# Side chains at a minibinder's interface with YncA

The target was YncA, an L-amino acid N-acyltransferase from Bacillales.

Target sequence: MPAGYSIRRATVEDAAAVARVHVDSWRTTYRGIVPDTFLDGMSYADSEARLRRRLEQSSEKYAMFVAQDESGRIVGFADGGPIRKEDPDFDGELYAIYLLEAHQRRGLGRRLIRQVVGHLVQNGMHGMLIWALADNPACSFYAVMGGRPVRAGELEIGGVRFKEVGYGWSDLAGWLRAQGDVT

Starting minibinder, 70 residues: MSEIEKLKEKIKKVVEEARAKGKSPREYTSELRLLFMFLPAKYFDEIKKYFKEEFGFDEEEIIAVLYSVR

Predicted starting complex, target first:
Amino acid sequence: MPAGYSIRRATVEDAAAVARVHVDSWRTTYRGIVPDTFLDGMSYADSEARLRRRLEQSSEKYAMFVAQDESGRIVGFADGGPIRKEDPDFDGELYAIYLLEAHQRRGLGRRLIRQVVGHLVQNGMHGMLIWALADNPACSFYAVMGGRPVRAGELEIGGVRFKEVGYGWSDLAGWLRAQGDVT
Amino acid sequence: MSEIEKLKEKIKKVVEEARAKGKSPREYTSELRLLFMFLPAKYFDEIKKYFKEEFGFDEEEIIAVLYSVR
Repeated sequence: MPAGYSIRRATVEDAAAVARVHVDSWRTTYRGIVPDTFLDGMSYADSEARLRRRLEQSSEKYAMFVAQDESGRIVGFADGGPIRKEDPDFDGELYAIYLLEAHQRRGLGRRLIRQVVGHLVQNGMHGMLIWALADNPACSFYAVMGGRPVRAGELEIGGVRFKEVGYGWSDLAGWLRAQGDVT
Repeated sequence: MSEIEKLKEKIKKVVEEARAKGKSPREYTSELRLLFMFLPAKYFDEIKKYFKEEFGFDEEEIIAVLYSVR
């Protein structure tokens, strides 16, 4: 039976659950890609404190959405807002999207992105970037979602250098119209 | 050197190198955010103050750097 998932705007009371999703998802997504010492050094408590500050202090152009299973457990999240690195073609950004491994491949990623994009459009943004490590399996998901690989970059994690790809959507309003109405 | 002072030195290096290249804070946010994945919460206010006083970051720049997830 497909579980009855729901998606809603996050509140500060969600910070602990989102922190667990974030840390746990990093550890499953990036195991074998980034150093184990980096992954094992992540702290639930410090992640929670950081997310609480983010949720309390961000402008209305920022939003985070959470996915809940039938029991109300938070199993995923996504957030976005104004582009963080100025770009001539993109004014918005999907900052992060994560799902607990057991809850992936059930359409929740698309539903979370739709909510973030809806917020970006409502706040006057026309396009968005999503940054992903080039070796992240999620790159194929972003391509399926209609993102195009339009930027390249590099970063260091745990002393190791990684290539990044920026996937872009140039017409968020058009993308939303094409998705149909899913809540 | 204390844990927080070592972090401040890393931050200073990143900001000064980026500024020497004419970059704005928005052009090096990813590098700064990764420094904070391990930052104990007890240091958040001290690092926020450091960004404001040493480098003149505004509130949105601090939020984007210090409290963003990746």

The site on the target included a basic helical face (Arg50, Arg53, Arg54), a nonpolar patch (Trp26, Phe38, Met42), a loop around Arg84 and strand residues including Leu155 to Ile157. All structures and binding effects were computed, not measured, and may be mistaken. Each candidate was built on and compared with the reference, the best design up to that point.

## Along the target's arginine-rich helix

The first candidate changed binder phenylalanine 36, in helix 2, to histidine. The phenylalanine's backbone had hydrogen-bonded to target Arg50. The substitution did not move predicted binding, and the reference stood. His36 kept the bond, which probably depended little on the side chain, although binder Leu39 lost its own bond to that arginine.

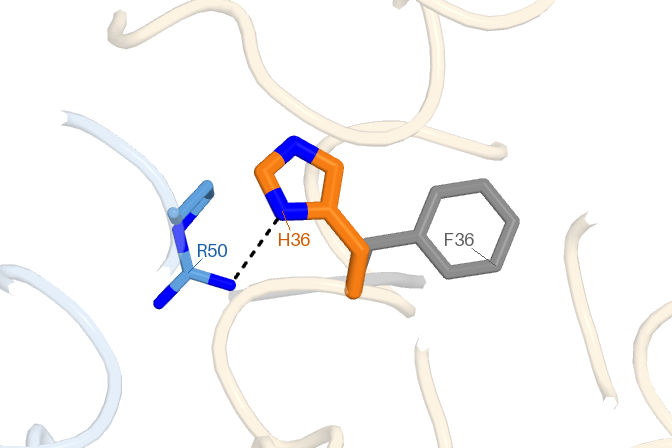
Binder phenylalanine 36 to histidine near target Arg50, with the old side chain gray, the new one orange and target residues blue. The close-ups each come from a single predicted structure, whose polar contacts are dashed; the text counts only contacts that most of the models share.

Binder tyrosine 67 to histidine replaced a helix 4 residue that lay against target Arg50, Arg53 and Arg54 and hydrogen-bonded to Arg53. Introducing it greatly decreased predicted affinity, and it was dropped. The candidate could not be placed reliably on the target, so its contacts were unknown. The smaller ring may have covered the arginines less well.

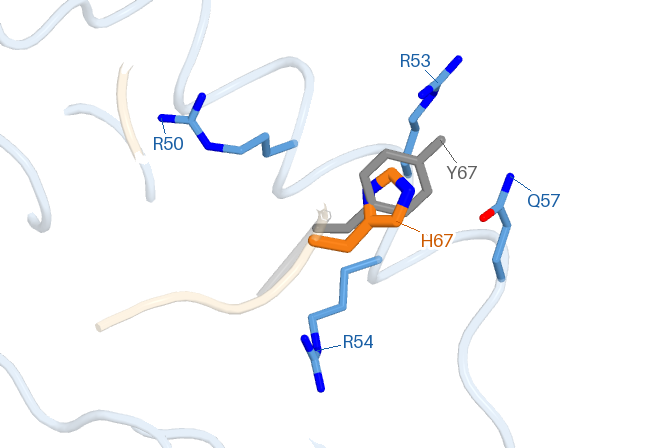
Binder tyrosine 67 to histidine, with target Arg50, Arg53, Arg54 and Gln57.

In the binder's terminal loop, serine 68 to threonine altered a residue that only grazed target Arg50, Arg54 and Arg84. With this substitution, computed affinity stayed about where it was, and serine was retained. Thr68 hydrogen-bonded to target Arg54 and touched Tyr95, gains perhaps offset by binder Met37 losing contact with target Trp26.

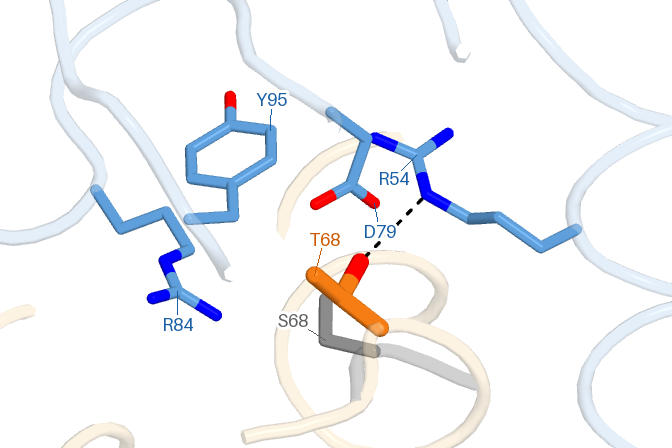
Binder serine 68 to threonine, with target Arg54, Asp79, Arg84 and Tyr95.

Binder proline 40, which brushed target Asp46 from the loop before helix 3, was changed to isoleucine. The substitution strongly disfavored predicted binding and was discarded. No dependable bound structure emerged. Because proline restricts the backbone, it may have held the neighboring interface residues in position.

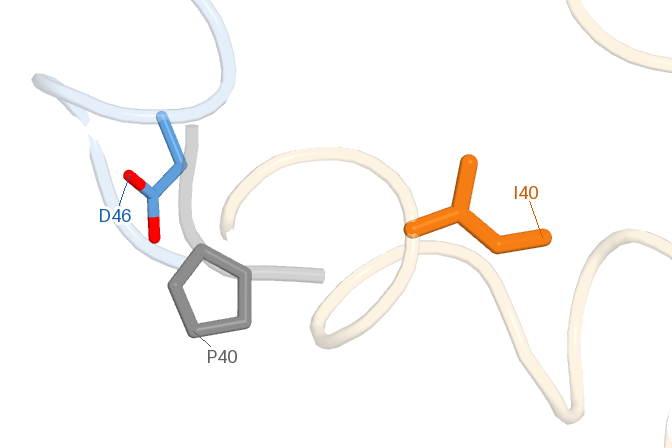
Binder proline 40 to isoleucine, overlaid on the reference's pose beside target Asp46.

Binder phenylalanine 36 to tryptophan enlarged the residue whose backbone bonded to target Arg50. Under this substitution, modelled binding was essentially unaffected, and the reference remained. Trp36 made only marginal contact with the arginine, suggesting that a larger ring had little to gain here.

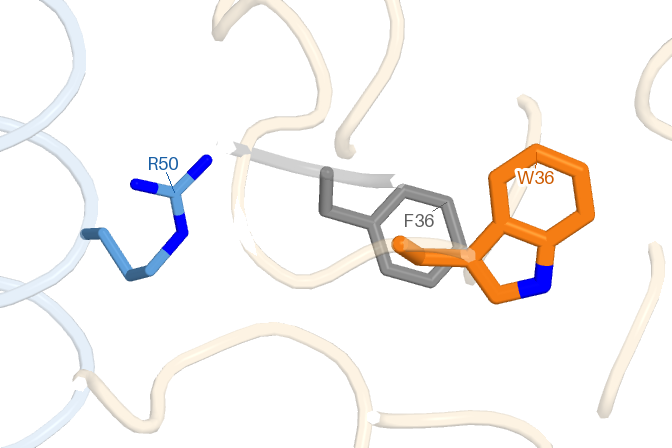
Binder phenylalanine 36 to tryptophan, with target Arg50.

## The nonpolar patch

Binder phenylalanine 38 to leucine changed a loop residue that rested on target Phe38, Gly41 and Met42. The candidate behaved as a greatly improved binder in the predictions and became the reference. Leu38 touched the same residues, so the contacts alone did not explain the gain. A smaller, branched side chain may have fitted the patch more comfortably than a rigid ring.

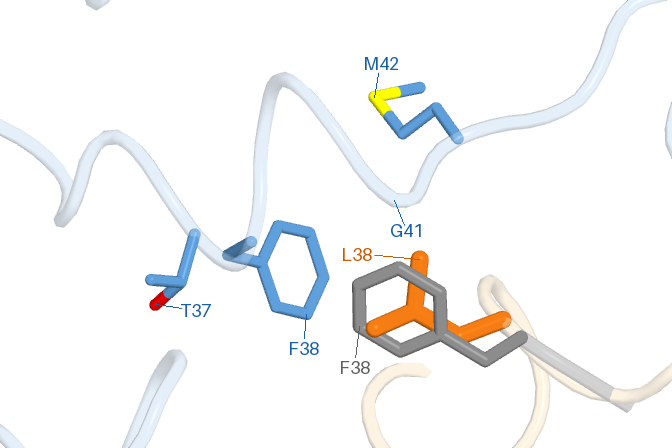
Binder phenylalanine 38 to leucine, with target Thr37, Phe38, Gly41 and Met42.

## The basic face and the binder's tail

Binder tyrosine 67 to aspartate put an acid where the ring had spanned target Arg50, Arg53 and Arg54. It severely impaired predicted binding and was not kept. Asp67 formed a salt bridge with target Arg53 but no longer covered the other arginines, while binder Lys48 came close to the like-charged Arg53. As with histidine, the loss of tyrosine's broad surface probably mattered, and a complementary charge did not replace it.

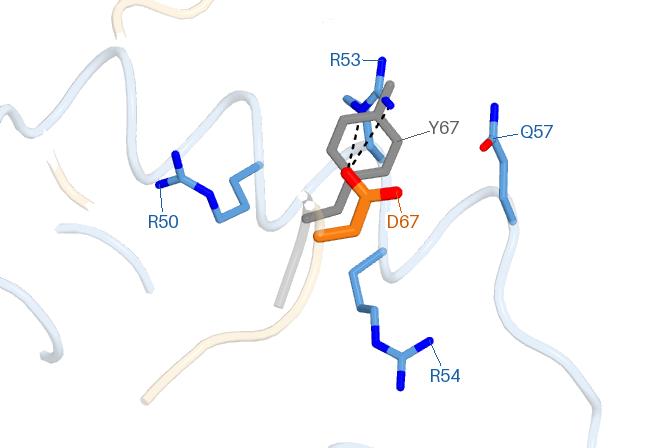
Binder tyrosine 67 to aspartate, with target Arg50, Arg53, Arg54 and Gln57.

The next candidate combined binder lysine 49 to arginine with arginine 70 to phenylalanine. Lys49, in helix 3, had no lasting target contact. The terminal Arg70 formed a salt bridge with target Glu164 and backbone hydrogen bonds to target His22, Trp26 and Tyr98. Introducing the pair left predicted affinity about unchanged, and neither was adopted. Binder Arg49 found no steady partner, while Phe70 kept the backbone bonds and leaned on target Trp26 and Leu155. That packing may have compensated for the missing salt bridge.

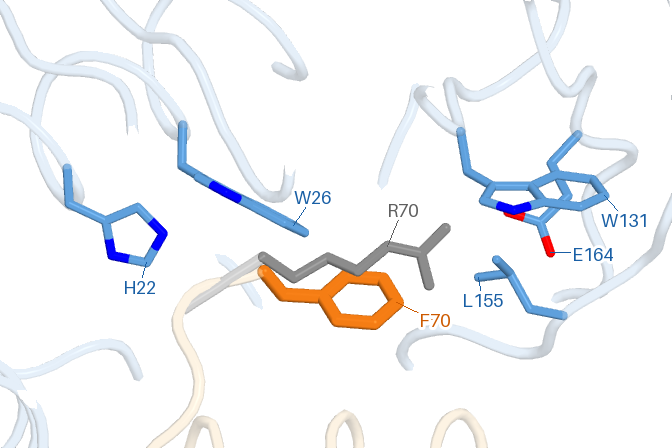
Binder arginine 70 to phenylalanine, with target His22, Trp26, Trp131, Leu155 and Glu164.

Binder phenylalanine 44, which sat in helix 3 against target Ala49, Arg50 and Arg53, was changed to tryptophan. With this substitution, computed affinity fell sharply, so phenylalanine stayed. Trp44 kept the same partners, while binder Ile63 lost contact with target Gln57. That small difference hardly explained the fall, though the larger ring might have crowded the interface.

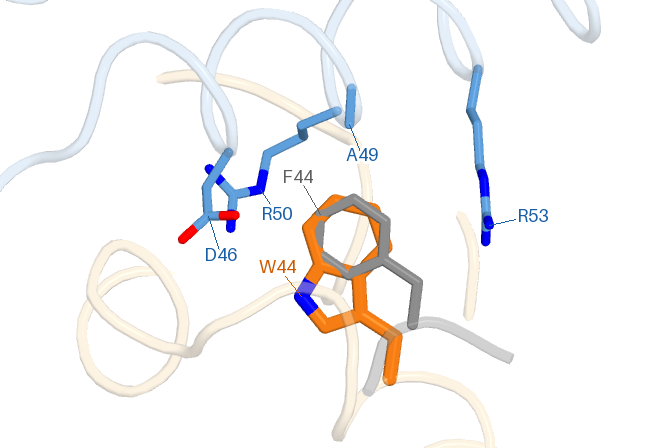
Binder phenylalanine 44 to tryptophan, with target Asp46, Ala49, Arg50 and Arg53.

Binder phenylalanine 44 to valine was paired with isoleucine 63 to valine. The ring had covered target Ala49, Arg50 and Arg53, and the helix 4 isoleucine had touched target Arg54 and Gln57. Together the substitutions disfavored predicted binding and were set aside. Binder Val44 reached only target Arg53, and Val63 only target Arg54, while binder Leu66 and Tyr67 lost contacts with target Arg50. Thinner packing probably outweighed new hydrogen bonds elsewhere, but neither substitution could be blamed alone.

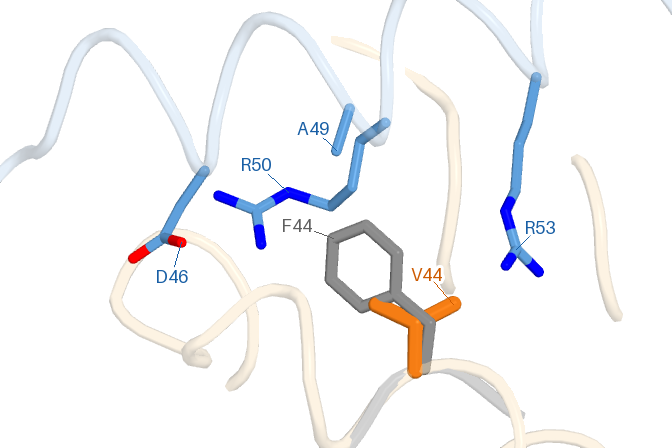
Binder phenylalanine 44 to valine, with target Asp46, Ala49, Arg50 and Arg53.

## The strand around target Glu156

Binder leucine 34 to serine replaced a helix 2 side chain nestled against target Trp26, Leu155 and Ile157. Under this substitution, modelled binding was better, and the candidate became the reference. Ser34 hydrogen-bonded to the backbone of target Glu156. Binder Tyr67 also gained contact with target Gln57, and binder Val69 with target Ala96, although some packing elsewhere was lost. A small hydroxyl side chain may have suited the strand's available backbone better than a bulky hydrocarbon.

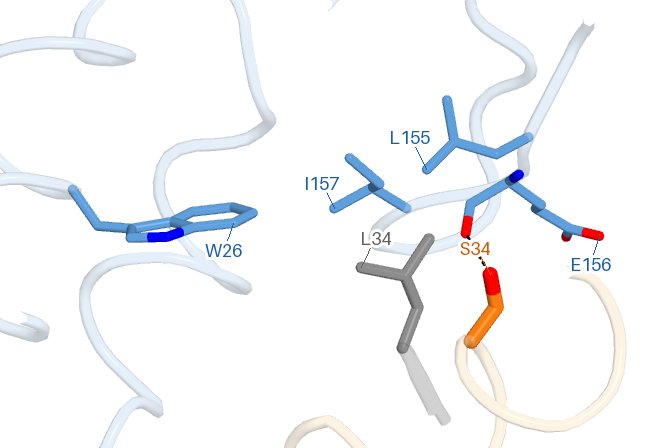
Binder leucine 34 to serine, with target Trp26, Leu155, Glu156 and Ile157.

## The arginine cluster and the rim of the site

Binder phenylalanine 36 to leucine came with lysine 48 to glutamate. Phe36 had bonded to target Arg50 through its backbone, and Lys48, in helix 3, had no persistent target partner. The candidate behaved as an improved binder in the calculations, and both substitutions entered the reference. Binder Leu36 kept the backbone bond, Met37 added one to the same arginine, and Glu48 formed a salt bridge with target Arg53. Better charge pairing was a plausible cause, but neither substitution was tested alone.

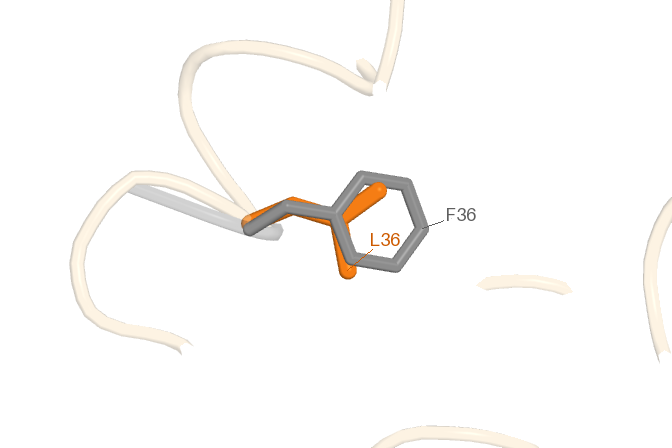
Binder phenylalanine 36 to leucine, with no target residue near enough to be drawn.

Binder phenylalanine 44 to leucine removed the ring lying on target Ala49, Arg50 and Arg53. It did not appreciably move predicted binding, and the reference was retained. Leu44 still reached both arginines, with mixed contact changes elsewhere. Taken with tryptophan and valine, this suggested that size mattered more here than aromatic character.

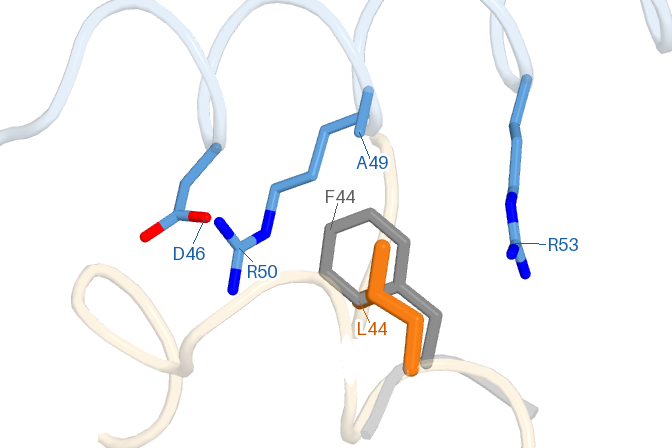
Binder phenylalanine 44 to leucine, with target Asp46, Ala49, Arg50 and Arg53.

Binder glutamate 27 to alanine was combined with alanine 41 to isoleucine. Glu27, in helix 2, had skimmed target Lys85, while Ala41, in helix 3, had touched target Asp46 and bonded to it through the backbone. Introducing both decreased predicted affinity, and neither was kept. Binder Ala27 had no stable contact, whereas Ile41 preserved the old interactions and also reached target Ala45 and Ala49. The contacts left the decline unexplained, with crowding and lost charge attraction both possible.

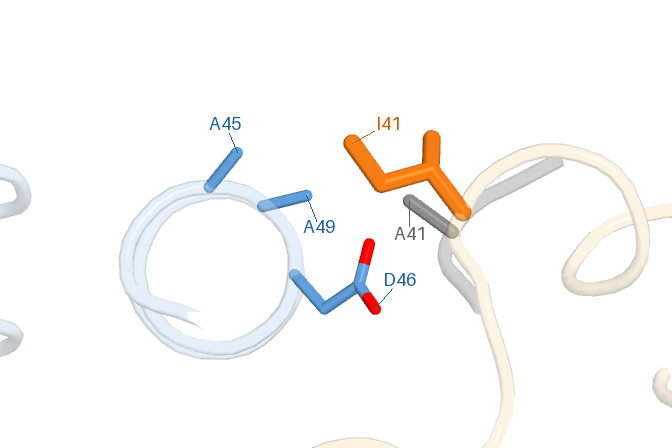
Binder alanine 41 to isoleucine, with target Ala45, Asp46 and Ala49.

Binder leucine 66 to methionine altered a helix 4 residue whose backbone bonded to target Arg50. With this substitution, expected affinity held about level, and leucine stayed. Met66 preserved the bond, probably because it needed no particular side chain, although binder Leu36 lost its bond to the same arginine.

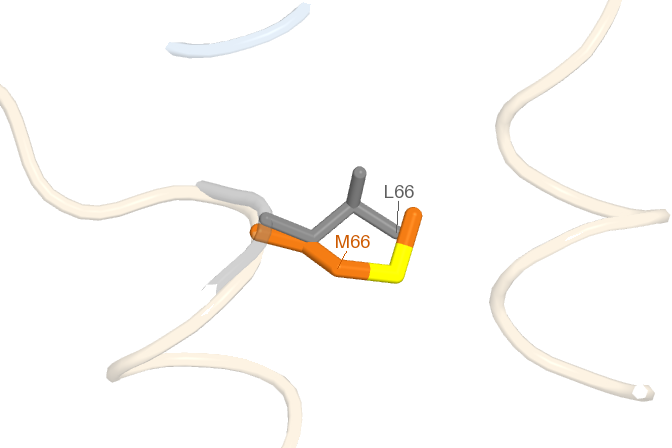
Binder leucine 66 to methionine, with no target residue close enough to appear.

## The whole interface

The best design carried leucine 34 to serine, phenylalanine 36 to leucine, phenylalanine 38 to leucine and lysine 48 to glutamate. It was predicted to bind far better than the start, with a confidently modelled interface.

Final sequence: MSEIEKLKEKIKKVVEEARAKGKSPREYTSELRSLLMLLPAKYFDEIEKYFKEEFGFDEEEIIAVLYSVR

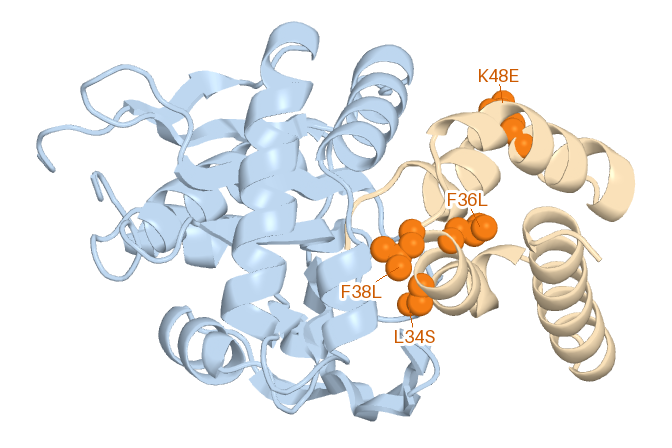
The final complex, with the target pale blue, the binder pale orange and side chains that differ from the start as orange spheres.

Against the target's basic face, the predictions favored broad packing from binder Tyr67 and a phenylalanine or leucine at position 44. Beside these, the best design paired binder Asp45 and Glu48 with target Arg53. Elsewhere, the predictions preferred leucine at binder position 38 for the nonpolar patch, serine at 34 for the strand backbone and proline at 40 in the loop. Binder positions 36, 66 and 70, which made backbone hydrogen bonds, tolerated the replacements tried.

The predictions argued against trading binder Tyr67 for a smaller polar or acidic residue, placing tryptophan at 44 or putting isoleucine at 40. They also disfavored valines at both 44 and 63, and alanine at 27 combined with isoleucine at 41.